Scientist: The target is a lysozyme from Pseudomonadota, with this sequence: MDWPINQAGVELLKQWEGCRLTAYQDIVGVWTIGWGRTTDVQEGDTCTQEQADEWLREELVGFRDAVLKACTKPPTPNELSALTVFAYNVGVRAMTQSTALRRHNNGDPEGCIEAMKWFNMAGGRVVKGLIARRHAEAVLYQA

The starting binder is this nanobody: DVQLQASGGGSVQAGGSLRLSCVASQNISNFWVLGWYRQVPGSQRERVALILVNIEFYAGSVEGRFTISRDNAKNSIYLQMNNLKPEDSAVYYCRADRDKVYWGQGTQVTVSS

Predicted structure:
């Protein structure tokens, strides 16, 4: 399979995203399958691992392209992959408006990863899982 | 707290080999970063090799000569160092990341001409 980000980025994303091959409802009741697909998903739907990965690959193209467009300093493959995984979690708008992106574009990689670590909250509370995720994305960015 | 105990350093002639070991006090299967760094006096610690999840990264100066590995059953991280050069002389530190970054105490590697 031809991924739009490098293998380290794909493996990092899969570490933190769950994959389910039978449709389930998320916390707000939305039918979900695979690595988080919600389009045309109904109760009882199933997929193979290969189909789930292809859906993820297709979705990641859009995220990677948005990150590349926002980067005025050309990212290395590791930087691109880390920023794409970051954007997948926090959203493209949040990433493109972030201090992290501005610092990347100004040639400040240490400042970039520090600003990425500020994204550690859900529902107004610091989440330990997001702290760990940001740290792992920072390691990839500078790897 | 996780304790990391590095060992296996020593003196060797250029072209020789050494295998470093790092034993963790806890199960390492849940760590997402495992690695080896090195430091010469007066310099910052530099990355030699790391495993991020299941992907290995190497410093360019050691690629093809050094191999990082793990053995979850033994809670151990290894660095096989082949074709050693004098510039590889340093204190080598193992690293493991989970809730925070953990460091070993270091093991000296000295490579003579």
């Amino acid at each position: 399979m031809d991924w739009p980000i490098n293998q380290a980025g794909v493996e990092l994303l899969k570490q933190w995203e769950g994959c389910r091959l039978t449709a389930y409802q998320d916390i707000v009741g939305v039918w979900t399958i695979g690595w988080g697909r919600t389009t045309d998903v109904q109760e009882g739907d199933t997929c193979t691992q290969e189909q789930a990965d292809e859906w993820l690959r297709e979705e990641l193209v859009g995220f990677r392209d948005a990150v590349l467009k926002a980067c005025t300093k050309p990212p290395t493959p590791n930087e691109l992959s880390a920023l794409t995984v970051f954007a997948y979690n926090v959203g493209v708008r949040a990433m493109t408006q972030s201090t992290a992106l501005r610092r990347h574009n100004n040639g400040d990689p240490e400042g970039c990863i520090e600003a990425m670590k500020w994204f550690n909250m859900a529902g107004g509370r610091v989440v330990k899982g997001l702290i760990a995720r940001r740290h792992a994305e920072a390691v990839l960015y500078q790897a | 707290d996780v304790q990391l105990q590095a060992s296996g350093g020593g003196s060797v002639q250029a072209g020789g080999s050494l295998r470093l070991s790092c034993v963790a006090s806890q199960n390492i299967s849940n760590f997402w970063v495992l690695g080896w760094y090195r430091q010469v006096p007066g310099s910052q610690r530099e990355r030699v090799a790391l495993i991020l999840v299941n992907i290995e990264f190497y410093a360019g100066s050691v690629e093809g000569r050094f191999t990082i590995s793990r053995d979850n059953a033994k809670n151990s991280i290894y660095l096989q160092m082949n074709n050693l050069k004098p510039e590889d002389s340093a204190v080598y530190y193992c690293r493991a990341d989970r809730d925070k970054v953990y460091w070993g105490q270091g093991t000296q590697v000295t490579v003579s001409s």

How does it sit?

Colleague: It lies against a mostly helical surface. Numbering each chain sequentially, rather than by an antibody scheme, binder W32 and V33 in CDR1 rest on target W16 and V139, respectively. In CDR2, L52 meets target L140, V53 meets L12, I55 covers Q7, A8 and E11, and F57 lies on A8 and A143. In CDR3, D97 presses against target H135 and hydrogen-bonds to it. All structures and effects here come from a prediction model, and none is confirmed by experiment.

Scientist: What does W32P do, replacing the tryptophan that rests on target W16?

Colleague: This mutant is far more likely to bind, by the model, and becomes the baseline. Proline keeps target W16 and adds A136. Binder D99 gains target I131, while D97 loses its hold on H135. A compact, rigid ring may fit here better than a bulky indole.

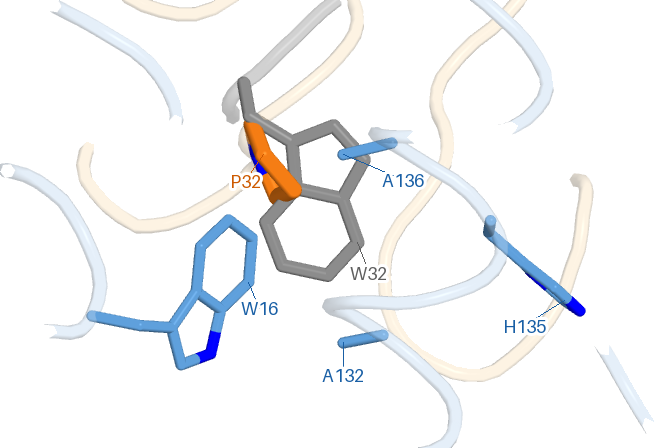
W32P beside target W16, A132, H135 and A136, with the old side chain gray, the new one orange and target residues blue. The close-ups each come from a single predicted structure, whose polar contacts are dashed; only those that persist from model to model count as bonds in the text.

Scientist: Binder V53 now contacts target E11, L12 and Q15, R98 has a backbone hydrogen bond to target H135, and K100 grazes that histidine. What about V53I, R98L and K100R together?

Colleague: The combination is predicted to be neutral, so the baseline stays. I53 keeps target E11 and Q15 but loses L12. L98 gives up the hydrogen bond and only brushes target A132 and H135, R100 still grazes H135, and D99 leaves I131. Those lost contacts may be dispensable, or the mutations may offset one another.

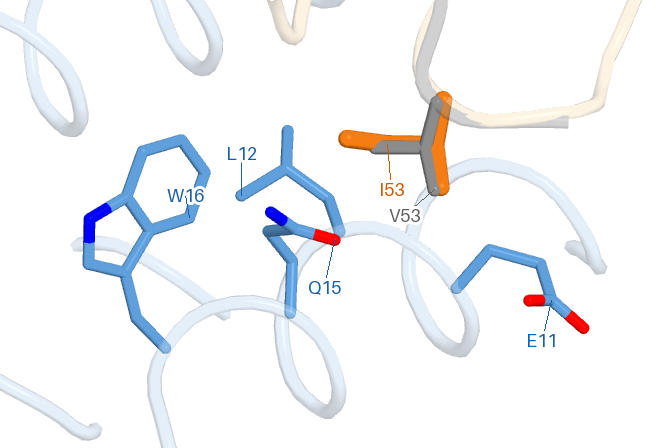
V53I with target E11, L12, Q15 and W16.

Scientist: And L52F, N54S and D99I? Binder L52 sits on target A136 and L140, N54 skims E11, and D99 rests on I131.

Colleague: Together they are expected to hurt badly and are dropped. Yet F52 spreads over target A8, L12, V139, L140 and A143, while I99 contacts K128 and I131 and makes a backbone hydrogen bond to H135. S54 still skims E11. The added contacts don't explain the loss, and no single mutation can be blamed.

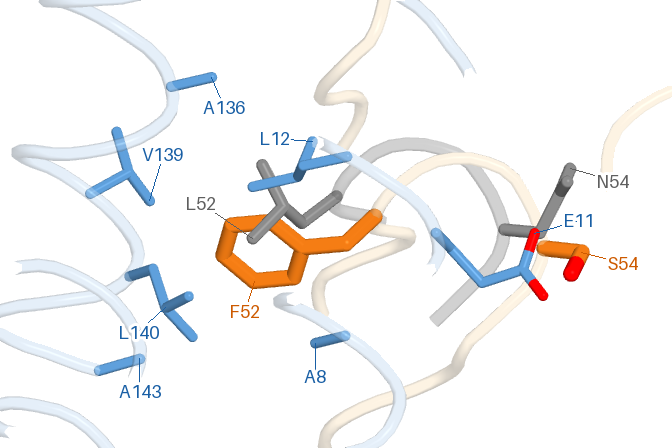
L52F and N54S with target A8, E11, L12, A136, V139, L140 and A143.

Scientist: What if the same two CDR2 residues change by L52I and N54S, along with V101P at a valine that just reaches target H135?

Colleague: That set is predicted to be beneficial, and all three enter the baseline. I52 lies on target V139 and L140, S54 stays at the edge of E11, and P101 settles against H135. Binder D97 regains its packing and hydrogen bond with H135, while D99 loses I131. Isoleucine may suit the hydrophobic patch, or proline may steady CDR3, but their effects can't be separated.

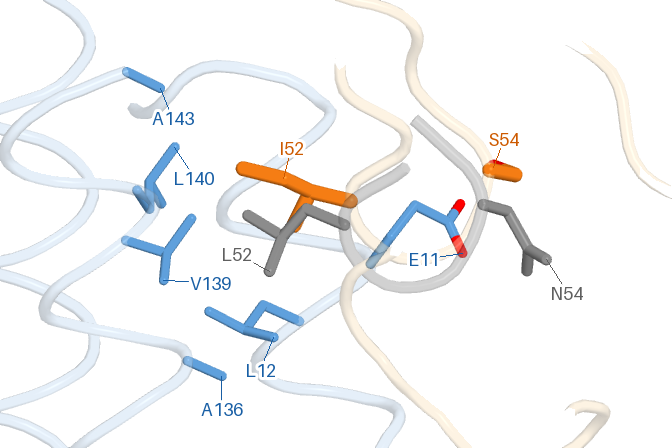
L52I and N54S near target E11, A136, V139 and L140.

Scientist: Binder K100 has only a glancing contact with target H135. How does K100F fare?

Colleague: It is much less likely to bind, by the model, so lysine stays. F100 hardly engages the histidine either. Binder V33 gains target A136 and binder L50 gains V139, but D97 loses both its bond and its packing with H135. The aromatic ring may disturb how CDR3 presents that aspartate.

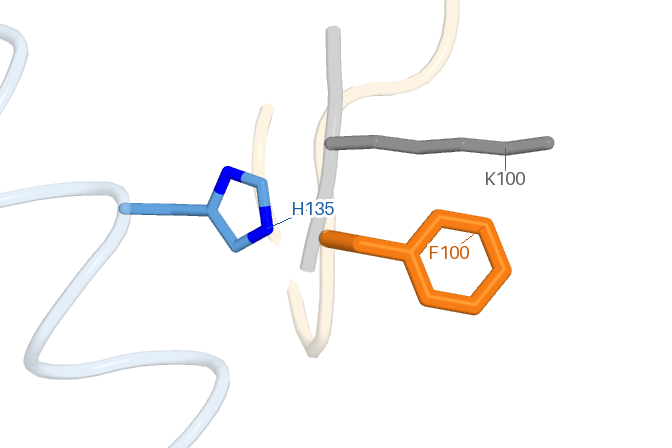
K100F with target H135.

Scientist: In the baseline, binder P32 rests on target A136 and S54 brushes E11. What happens with P32R and S54L?

Colleague: The pair is predicted to be strongly deleterious and is not kept. R32 reaches target L12, Q15 and W16, while L54 only brushes E11. Again binder V33 and L50 gain target A136 and V139, and D97 lets go of H135. A long side chain at position 32 may shift the binder, though S54L could contribute.

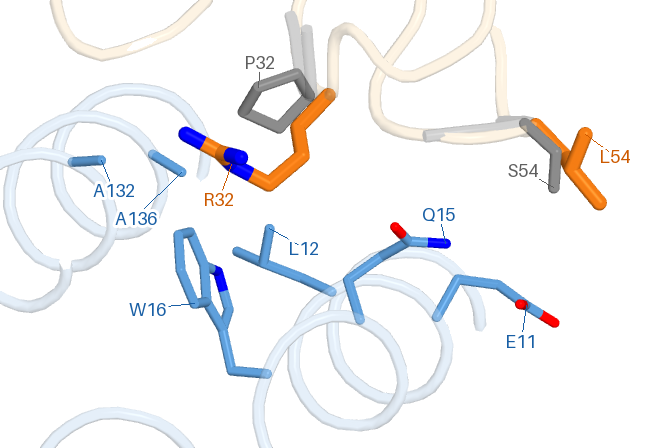
P32R and S54L with target E11, L12, Q15, W16, A132 and A136.

Scientist: What about K100R alone, at the lysine on the fringe of target H135?

Colleague: It is expected to make little difference, and the baseline is unchanged. Arginine makes the same marginal contact. Considering phenylalanine too, this position seems to prefer a flexible, positively charged side chain, even with so little direct contact.

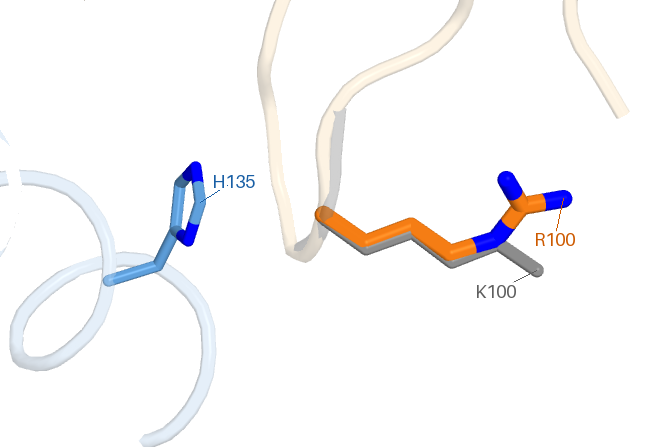
K100R with target H135.

Scientist: Binder I55 covers target Q7, A8 and E11. What does trimming it with I55V do?

Colleague: It is expected to help, and V55 joins the baseline. Valine keeps target Q7 and A8 but no longer presses on E11, and the binder's framework residue R47 gains target A143. Removing one carbon may let the binder settle more comfortably against the helix.

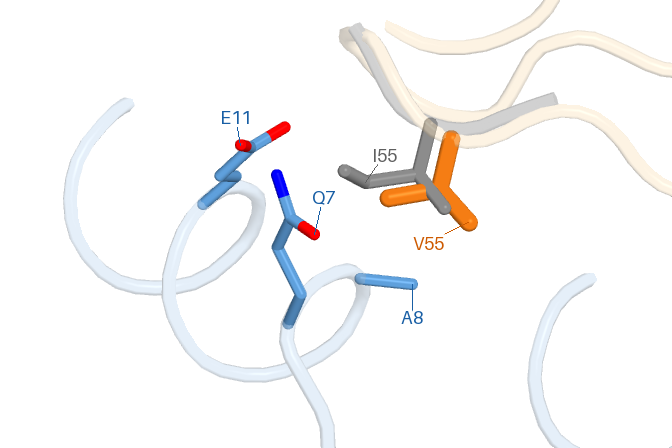
I55V with target Q7, A8 and E11.

Scientist: How about L50R, F57D and P101D? Binder L50 grazes target V139, F57 lies on A8 and A143, and P101 leans on H135.

Colleague: This mutant is far less likely to bind, by the model, and is discarded. It cannot be placed reliably on the target, so there are no new contacts to describe. Putting charges where nonpolar side chains meet the target probably carries a desolvation cost, but the share of each mutation is unknown.

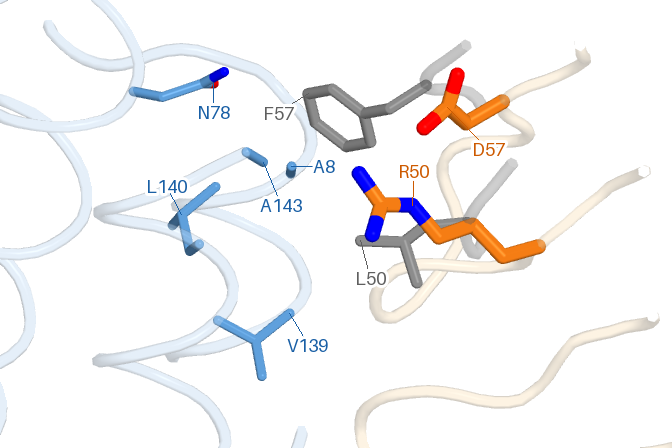
F57D and L50R with target A8, N78, V139, L140 and A143.

Scientist: Binder D97 lies against target H135 and hydrogen-bonds to it. What follows from D97N?

Colleague: It is predicted to be deleterious, so aspartate remains. N97 loses the bond and only skims target H135, A136 and V139, although binder L50 gains V139 and A143. Since asparagine is about the same size, the carboxylate seems to be the better partner for this histidine.

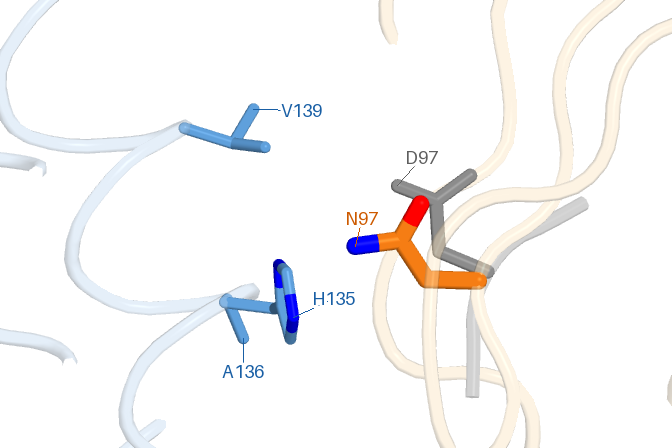
D97N with target H135, A136 and V139.

Scientist: And S29A, at a CDR1 serine with no consistent target contact?

Colleague: That is predicted to be neutral and is not carried forward. Alanine makes no lasting contact either, and binder R47 slips off target A143 without evident cost. The serine hydroxyl appears to contribute little.

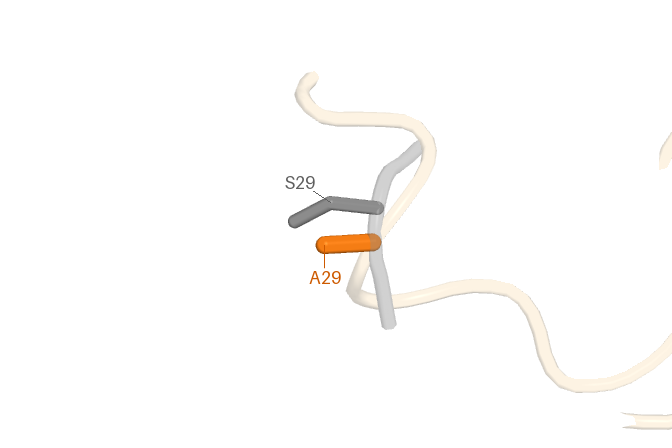
S29A, with no target residue close enough to be drawn.

Scientist: What does D97L do to the aspartate bonded to target H135?

Colleague: It is expected to hurt greatly, and the baseline stands. The binder adopts a different pose, with L97 against target Q7 and E11. Leucine's side chain cannot hydrogen-bond, so the mutation plausibly removes a polar anchor that helps orient the binder.

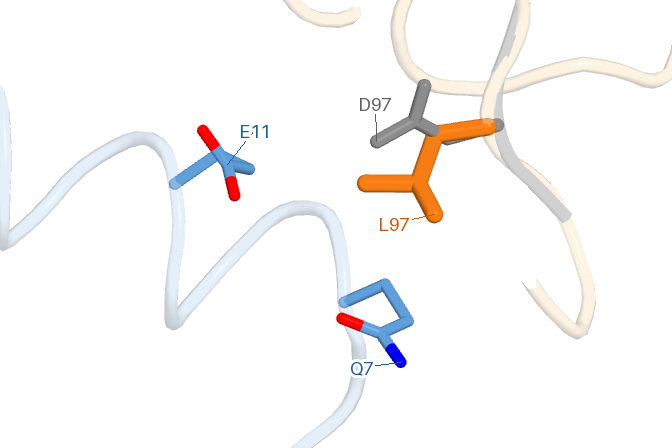
D97L with target Q7 and E11, the old binder laid onto the new pose.

Scientist: Neither I28 nor L34 in CDR1 touches the target consistently. What about I28L with L34A?

Colleague: This mutant is more likely to bind, by the model, and becomes the baseline. Neither new residue makes a steady contact, but binder P32 gains target L12, while P101 eases off H135. The effect is probably indirect, perhaps through the shape of CDR1, and could come from either mutation or both.

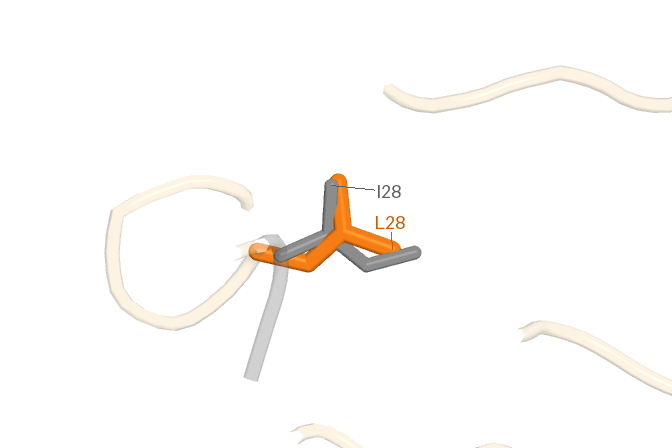
I28L, with no target residue near enough to show.

Scientist: Binder D99 now lightly touches target I131, A132 and H135. How does D99P fare?

Colleague: It is expected to hurt, so D99 stays. Proline sits against target A132 and H135 and adds a backbone hydrogen bond to H135, so the contacts don't account for the result. Restricting the loop or removing the charge may cost more than they return.

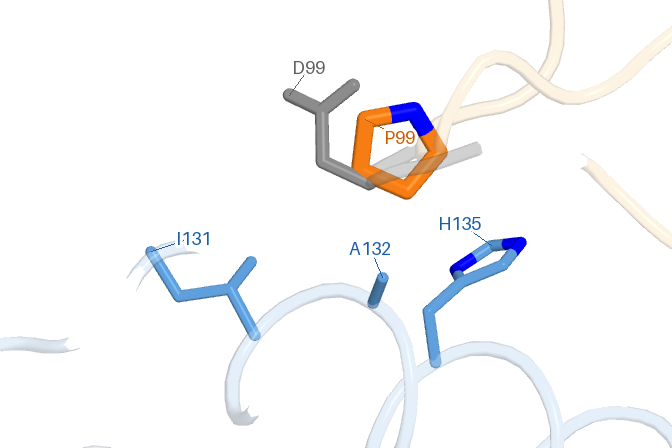
D99P with target I131, A132 and H135.

Scientist: What about D97E, which lengthens the acidic side chain bonded to target H135?

Colleague: It is predicted to be deleterious and is set aside. E97 keeps both the bond and the packing with H135, but binder P32 loses target L12. Charge alone seems insufficient, and the extra methylene may nudge the binder out of its fit elsewhere.

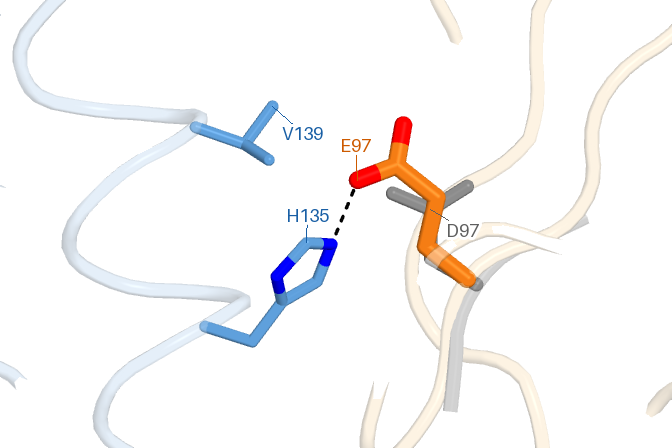
D97E with target H135 and V139.

Scientist: And D97Y, putting an aromatic ring in place of that same partner of target H135?

Colleague: It is much less likely to bind, by the model, and aspartate is retained. Y97 instead lies against target Q7 and hydrogen-bonds to it. Binder I52 gains target A8, and P32 loses L12. Tyrosine probably cannot fill the small polar site beside the histidine, so the binder shifts.

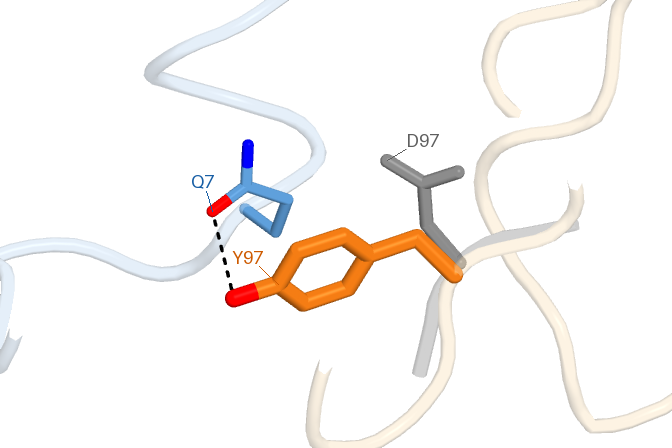
D97Y with target Q7, the old binder laid onto the new pose.

Scientist: In this baseline, binder S29 has a backbone hydrogen bond to target Q15. What does S29Y do?

Colleague: It is predicted to be neutral, leaving the baseline as it is. Y29 loses the bond and merely grazes Q15. With both alanine and tyrosine tolerated, this position appears peripheral.

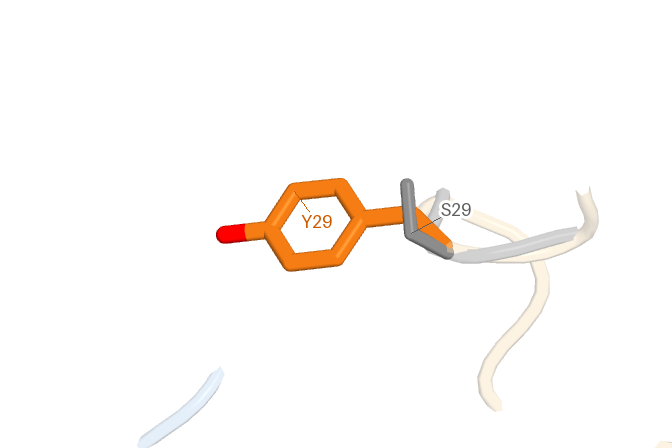
S29Y, with no target residue close enough to be drawn.

Scientist: Which design is best overall?

Colleague: The one carrying I28L, W32P, L34A, L52I, N54S, I55V and V101P. It is far more likely to bind than the starting design, by the model, and its interface is predicted with confidence. Its sequence is: DVQLQASGGGSVQAGGSLRLSCVASQNLSNFPVAGWYRQVPGSQRERVALIIVSVEFYAGSVEGRFTISRDNAKNSIYLQMNNLKPEDSAVYYCRADRDKPYWGQGTQVTVSS

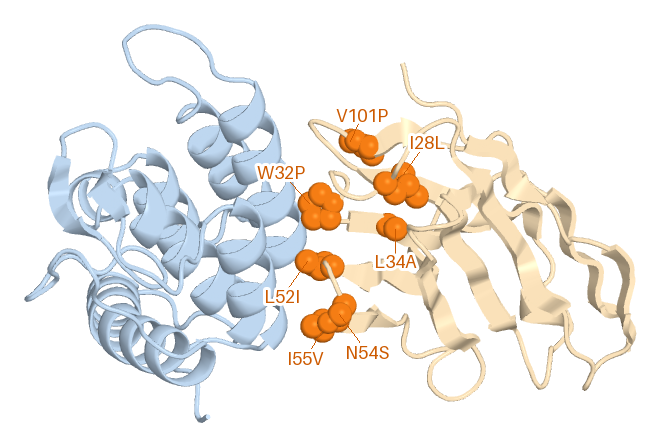
The final complex, with the target pale blue, the binder pale orange and side chains that differ from the start as orange spheres.

Scientist: So what does this target want from a binder?

Colleague: The predictions favor a mostly compact, nonpolar surface. Binder P32 sits on target L12, V33 on V139, and I52 on L12, V139 and L140. Alongside them, binder V53 covers target E11 and L12, V55 covers Q7 and A8, and the ring of F57 lies over A8 and A143. Proline at 32 and valine at 55 each have support from a single mutation, whereas the other retained changes are favored only as groups.

Polar contacts complete the interface. Binder S54 hydrogen-bonds to target E11, and R47 to the backbone of target A143. The clearest preference is for a short carboxylate at binder 97, facing target H135: asparagine and glutamate are expected to hurt, and leucine and tyrosine far more.

The predictions also favor lysine or arginine over phenylalanine at binder 100, and aspartate over proline at 99, while position 29 is permissive. Less certainly, since the evidence comes largely from combined mutations, they argue against bulk at 32 and 52 and against charges at 50, 57 and 101. They favor a close fit over simply adding contacts.